Student: Which surface of the target does this minibinder cover?

Tutor: The target is cold shock-like protein CspA, and the 93-residue binder lies across a patch of aromatic side chains on its strands, bordered by loops bearing charged residues. All the structures here are computed, and so is every verdict on whether a swap strengthens, weakens or maintains binding; nothing is measured.

Student: The target sequence is: MTTQTGTVKWFNESKGYGFIAQDAGGADLFAHFRDIQGNGFKTLTENQRVEFEVKQGQKGLQAANIRPL

The binder starts as: ESLREILRRMRDYVKREHEEEAKRTSNEEDVFISLIQTINWVANQFEEVYPEDPEYRRKAKRLKRKVMKLLRESDSVEELLEGFEEALEEVRQ

Co-folded model of the target and the binder:
């Protein structure tokens, strides 16, 4: 159980992806709308504070189970 | 290994991974998103090549900033590939 916190650098609402900067440092994490917690239209906004898990994707690390703080 | 050689390998890797993904699927959005992630990953790997060299680290941070802008602003595979090559050349100098 390793939950991380960070800040959304940007999120493209029309394409459904963006990147999250980790508080702990390291690589910016790819964020896809399917990994955002909740119902309805799932999106993130620039500078939004989030909690997430880190998962290994095909092309590097990604954010999973993303939720607003 | 020289900066020029490292940057050439990064360019070649991105092109090769794009070509392989394009063979696996005809879904243009999947290919585009895959390329977004590949370029981000490569830029992060570049930062780790010579972590103790301050000049190299400055170039790596510059590349990451250019890459993040590229990823945010690009709307096509062609823009990503061309923009990545431009970013690499700018960092080389």
């Amino acid at each position: 159980m390793t939950t991380q916190t960070g800040t959304v650098k940007w999120f493209n609402e029309s394409k459904g992806y963006g990147f999250i900067a980790q508080d702990a440092g390291g690589a910016d994490l790819f964020a896809h709308f399917r990994d955002i917690q909740g119902n309805g239209f799932k999106t993130l906004t620039e500078n939004q504070r989030v909690e997430f898990e880190v998962k290994q994707g095909q092309k590097g690390l990604q954010a999973a189970n993303i939720r607003p703080l | 290994e020289s900066l020029r050689e490292i940057l050439r390998r990064m360019r070649d890797y991105v092109k090769r991974e794009h070509e392989e993904e394009a063979k696996r699927t005809s879904n243009e959005e999947d290919v585009f998103i895959s390329l977004i992630q590949t370029i981000n990953w490569v830029a992060n790997q570049f930062e780790e090549v010579y972590p103790e060299d301050p000049e190299y680290r400055r170039k790596a941070k510059r590349l990451k900033r250019k890459v993040m802008k590229l990823l945010r602003e690009s709307d096509s595979v062609e823009e990503l590939l061309e923009g990545f090559e431009e970013a690499l050349e700018e960092v080389r100098q």

Each variant is built on the incumbent, the best design so far, and compared with it. What does N40A do?

Tutor: Binder N40, on helix 2, rests against target F19 and hydrogen-bonds to the backbone of target D28. The swap is predicted to be harmless but no real gain, so the incumbent stays. Alanine keeps the F19 contact without the hydrogen bond, which suggests that this bond adds little.

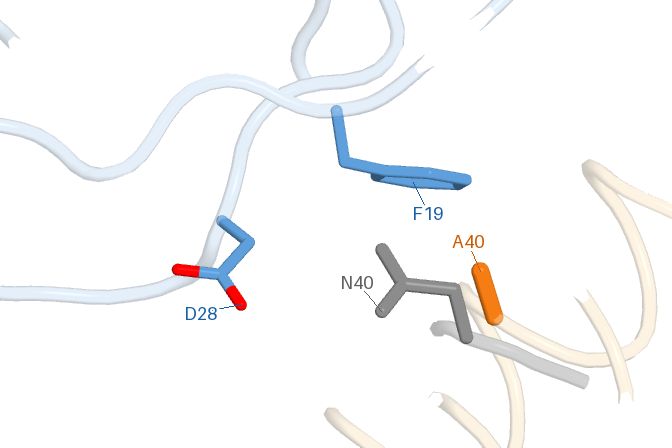
N40A beside target F19 and D28, with the old side chain gray, the new one orange and target residues blue. These views use one predicted model apiece and draw its polar contacts as dashes; the discussion ignores those that don't recur across predictions.

Student: What about alanine one turn earlier, Q37A?

Tutor: Binder Q37 lies against target F30 and K59 and hydrogen-bonds to target Q62. Replacing it is predicted to impair binding. Alanine reaches only K59, and new contacts elsewhere apparently do not make up for losing F30 and Q62.

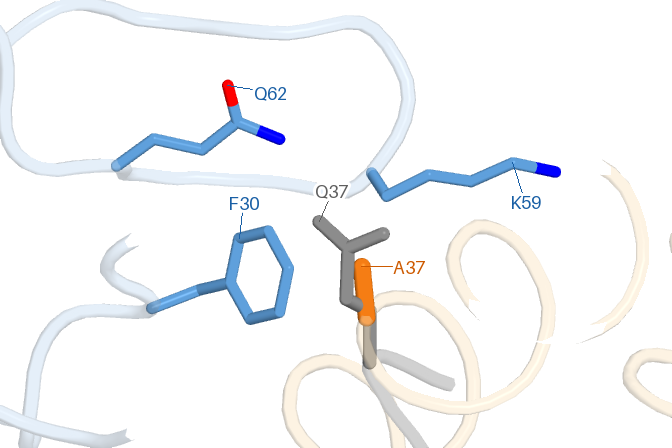
Q37A with target F30, K59 and Q62.

Student: How does I36Y/M68W/R72L/D75Q fare?

Tutor: Binder I36 touches target Y17 and F19. On helix 3, M68 meets target W10, F19 and D28, while R72 touches W10 and forms a salt bridge with target E46. Binder D75 grazes target K15. This variant is predicted to be very harmful. The binder cannot be placed reliably, so there are no new contacts to interpret. Larger rings may crowd the aromatic patch, and leucine cannot form the salt bridge, but no swap can be singled out.

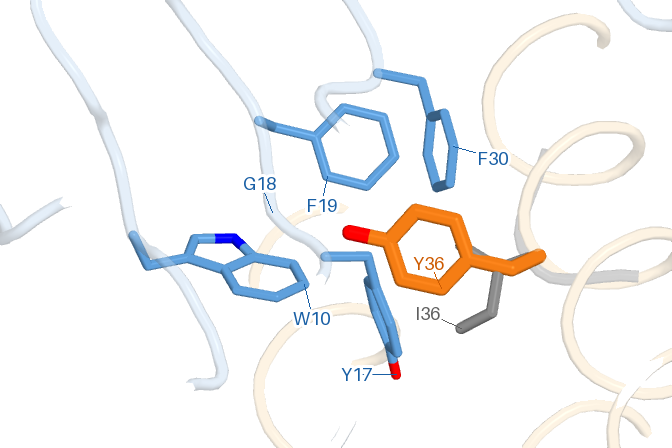
I36Y, with the variant laid onto the incumbent's pose, near target W10, Y17, F19 and F30.

Student: And I33V/Q37E?

Tutor: Binder I33 contacts target Y17 and F30, and Q37 meets target F30, K59 and Q62. The pair is predicted to be harmful. V33 touches only F30, while E37 keeps F30 and K59 but loses the hydrogen bond to Q62. Either loss could contribute.

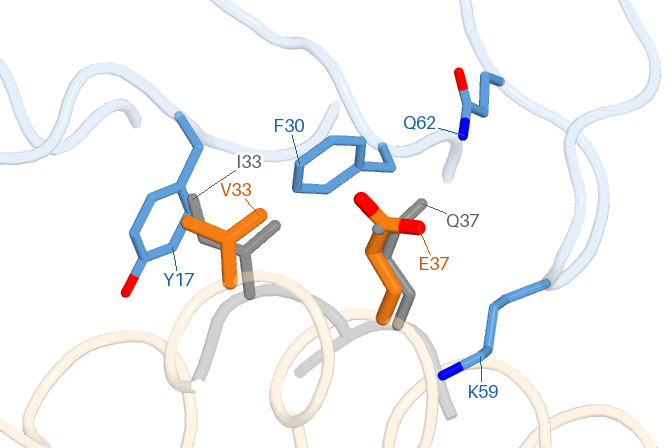
I33V/Q37E with target Y17, F30, K59 and Q62.

Student: What happens with I36V/L71F?

Tutor: Binder I36 sits against target Y17 and F19, and L71 against target W10 and F19. Together the swaps are predicted to improve binding, and this variant becomes the incumbent. Both positions keep their partners, and the F71 backbone hydrogen-bonds to Y17. Binder E29 also gains a salt bridge with target K15, and binder T38 and W41 meet target K59. A smaller aliphatic side chain combined with a new ring may fit the aromatic surface better.

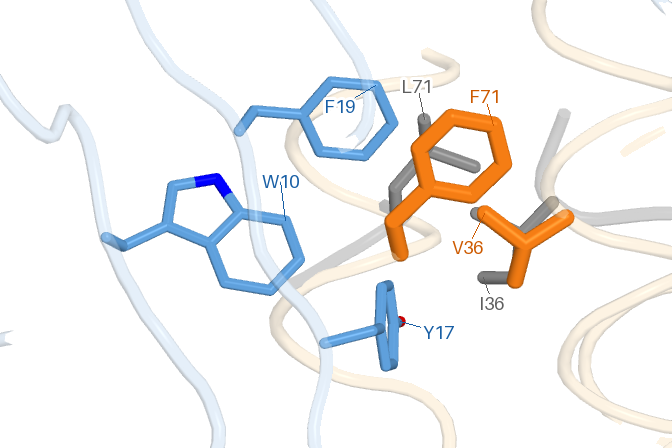
I36V/L71F with target W10, Y17 and F19.

Student: From there, what does F32D/V36L do?

Tutor: Binder F32 leans on target K15 and Y17, and V36 on Y17 and F19. The change is predicted to impair binding. L36 adds target F30, but D32 makes no lasting contact, and the E29 salt bridge and the hydrogen bonds from binder T38 and F71 disappear. Losing the ring that covers Y17 is a plausible cause, though the larger leucine could also shift the fit.

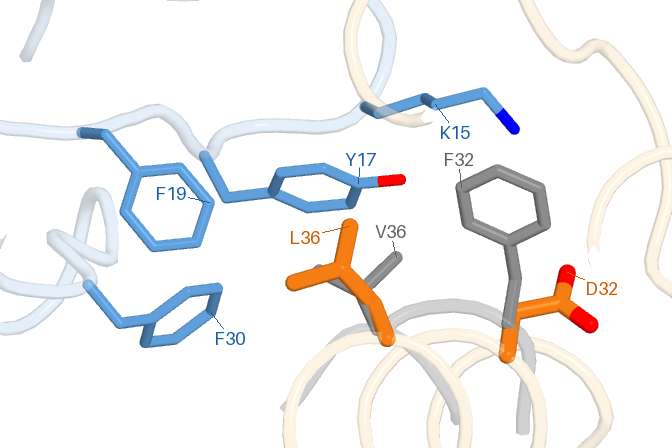
F32D/V36L with target K15, Y17, F19 and F30.

Student: How about E17D/F32Q/I33Y/Q37K?

Tutor: Binder E17, on helix 1, only brushes target K59. Binder F32, I33 and Q37 together cover target K15, Y17, F30, K59 and Q62. This set is predicted to impair binding severely. D17 forms a salt bridge with K59, and Y33 hydrogen-bonds to the K15 backbone and touches target Y17 and H32. However, Y33 leaves F30, Q32 hardly reaches its partners, and K37 loses the Q62 bond while putting a positive charge beside K59. The new polar contacts probably cannot repay the disrupted packing.

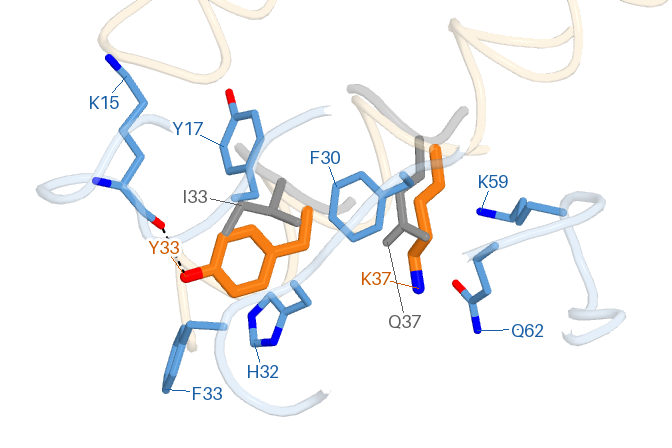
I33Y and Q37K among target K15, Y17, F30, H32, K59 and Q62.

Student: What comes of T38D/Q45R?

Tutor: Binder T38 touches and hydrogen-bonds to target K59, whereas Q45 has no stable partner on the target. The variant is predicted to be helpful and takes over as incumbent. D38 stays against K59 and now forms a salt bridge with it, and R45 remains without a partner. Charge pairing is the likelier explanation, although the two swaps are not separated.

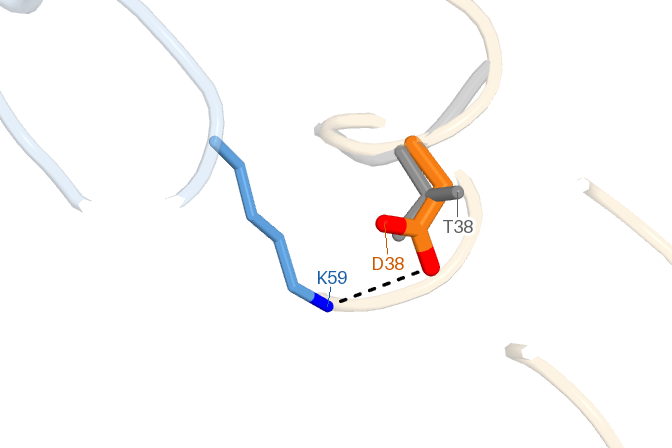
T38D beside target K59.

Student: What does Q37S do?

Tutor: In this incumbent, binder Q37 contacts target F30 and K59, without the Q62 bond. Serine is predicted to be very harmful. It scarcely reaches either residue, and binder E29 loses its salt bridge. Taken with Q37A, this suggests that the position needs enough length to cover F30, and that polarity alone is insufficient.

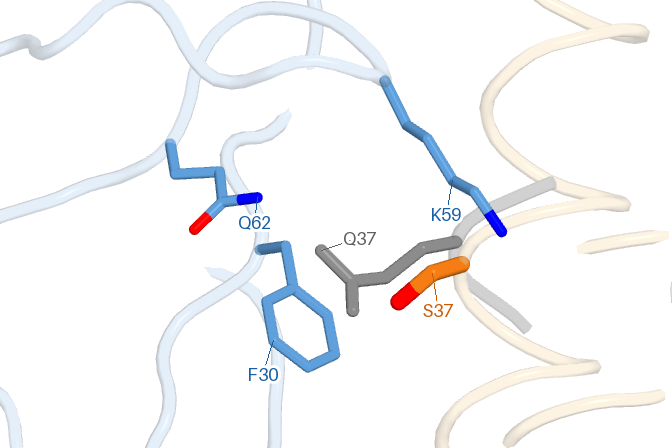
Q37S with target F30, K59 and Q62.

Student: And W41S/K64R?

Tutor: Binder W41 lies along target K59, and K64 just skims target A27. These swaps are predicted to impair binding. S41 retains only a faint contact with K59, and R64 has no steady partner. Losing tryptophan's broad surface may matter in this setting, but its share is uncertain.

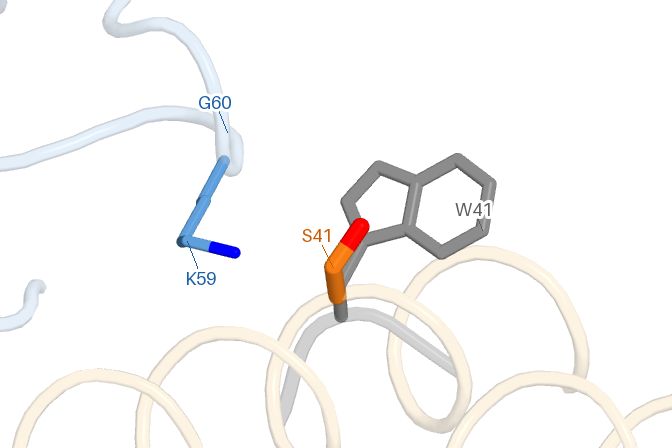
W41S near target K59 and G60.

Student: What about I33M alone?

Tutor: Binder I33 now touches just target F30. Methionine is predicted to impair binding greatly. Yet it reaches target K15, Y17 and F30, and polar contacts appear elsewhere, so the contacts do not explain the result. Perhaps a compact, branched side chain suits this spot better than a long, flexible one.

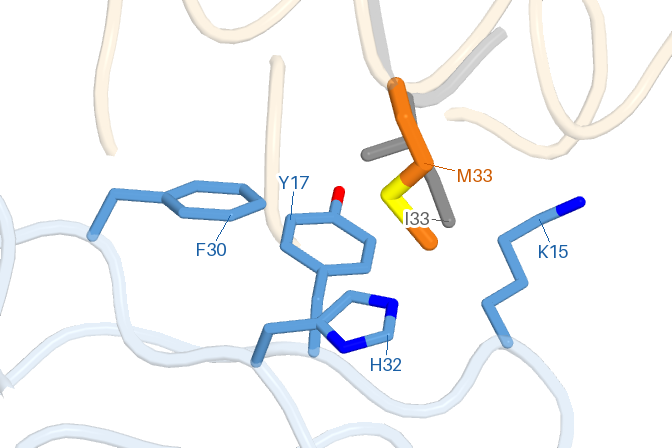
I33M with target K15, Y17, F30 and H32.

Student: How does W41G/A43D turn out?

Tutor: Binder W41 rests on target K59, and A43 has no regular target contact. The combination is predicted to be very harmful. Neither new residue holds a contact, binder M68 and F71 both lose target W10, and the E29 salt bridge goes. Those distant losses hint that the helices shift, perhaps because aspartate is poorly accommodated at 43.

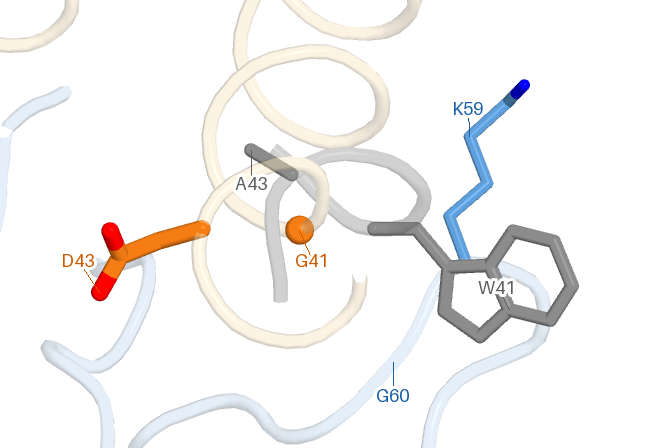
W41G/A43D with target K59 and G60.

Student: And I33V/W41G/E47Y/K64G?

Tutor: Binder I33 meets target F30, W41 meets target K59, K64 grazes target A27, and E47 has no steady partner. This variant is predicted to improve binding, so all four swaps enter the incumbent. V33 touches both Y17 and F30, and binder Q37 regains its bond to target Q62. G41 only brushes K59, and Y47 and G64 make no lasting contact.

Valine may seat the helix better here, but I33V and W41G each also occur in a losing variant, so the credit belongs to the combination. The tryptophan at 41 is evidently dispensable in this context.

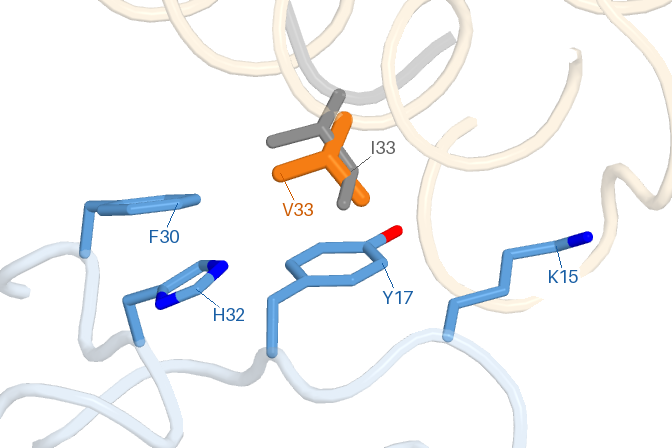
I33V with target K15, Y17, F30 and H32.

Student: What does V33I/D38L/R45S/M68F do?

Tutor: Binder V33 covers target Y17 and F30, D38 pairs with target K59, M68 lies on target W10 and F19, and R45 has no stable contact. The set is predicted to be very harmful. I33 trades Y17 for target H32, L38 loses the salt bridge, F68 trades F19 for target K9, and S45 stays unengaged. The lost charge pair and altered aromatic packing may both contribute.

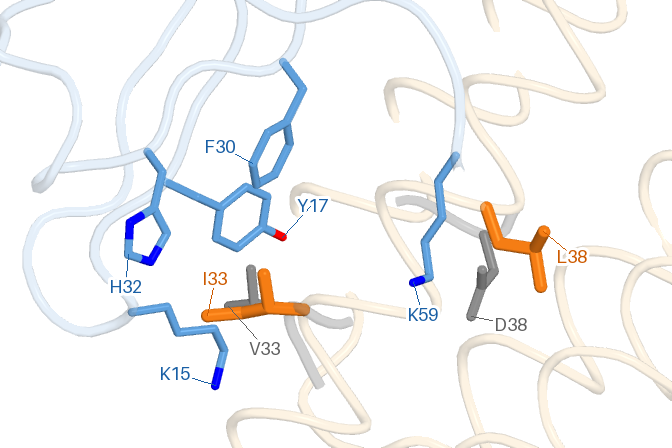
V33I and D38L with target Y17, F30, H32 and K59.

Student: How about R9S/V33I/Q37E/F71L?

Tutor: Binder R9 has no steady target contact. V33 touches target Y17 and F30, Q37 target F30, K59 and Q62, and F71 target W10, F19 and Y17. Together these swaps are predicted to impair binding sharply. I33 loses F30, but E37 and L71 keep their partners and hydrogen bonds, and S9 remains unengaged. The contacts explain little of so large a drop.

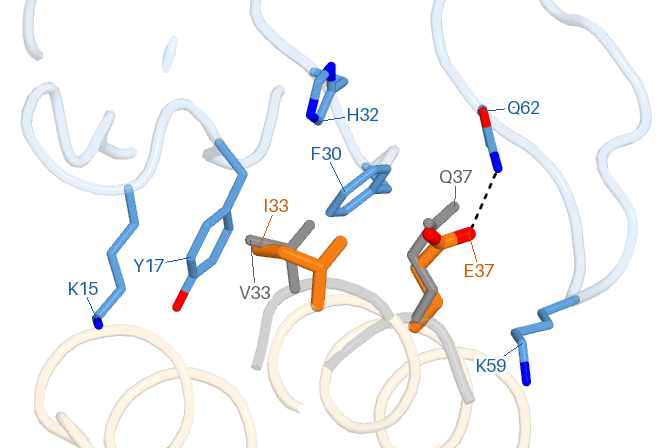
V33I and Q37E with target Y17, F30, K59 and Q62.

Student: What happens with E29D?

Tutor: Binder E29 forms a salt bridge with target K15. Shortening it is predicted to be helpful, and the variant becomes the incumbent. D29 makes the same bridge, so the contacts give no clear reason. A shorter side chain may give up less freedom when it pairs.

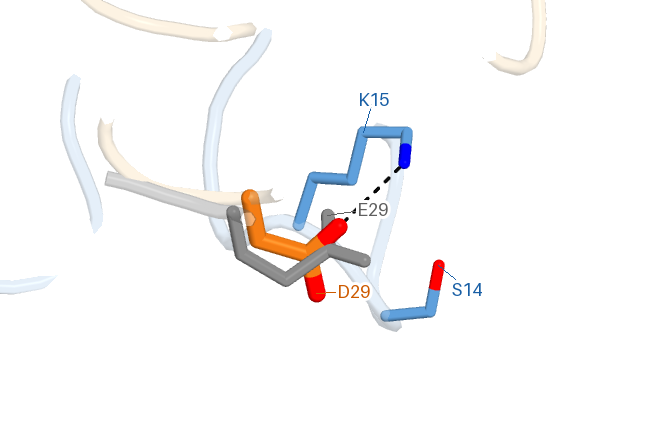
E29D beside target S14 and K15.

Student: Which design is best overall?

Tutor: The one carrying E29D/I33V/I36V/T38D/W41G/Q45R/E47Y/K64G/L71F. It is predicted to bind far better than the starting design, and its interface is modelled with confidence.

Its sequence is: ESLREILRRMRDYVKREHEEEAKRTSNEDDVFVSLVQDINGVANRFYEVYPEDPEYRRKAKRLGRKVMKLFRESDSVEELLEGFEEALEEVRQ

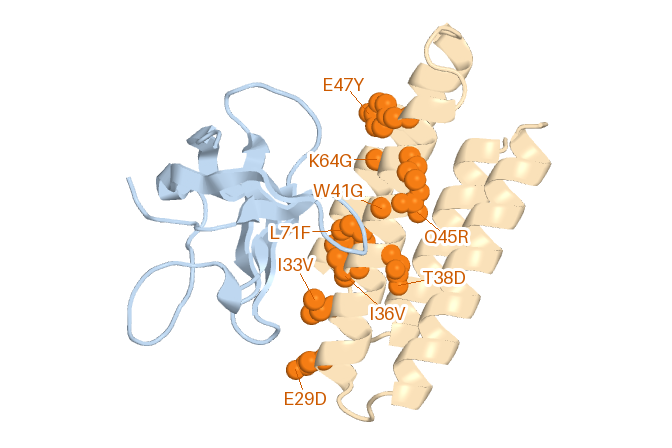
The final complex, with the target pale blue, the binder pale orange and side chains that differ from the start as orange spheres.

Student: So what does this target want from a binder?

Tutor: The predictions favor a closely fitted hydrophobic cover over target W10, Y17, F19 and F30. Binder helix 2 supplies a ring at 32 and compact valines at 33 and 36, and helix 3 supplies methionine at 68 and phenylalanine at 71. Glutamine at 37 reaches across target F30 and K59 and can hydrogen-bond to Q62. Around the rim they favor complementary charges: binder D29 for target K15, D38 for target K59, and R72 for target E46. Binder position 40 tolerates alanine, at least in the starting design.

The clearest things to avoid, each seen as a single swap, are short side chains at 37 and methionine at 33. Less certainly, because the swaps come in groups, the predictions disfavor polar residues at 32, bulkier ones at 36 and 68, aspartate at 43 and removal of the acid at 38.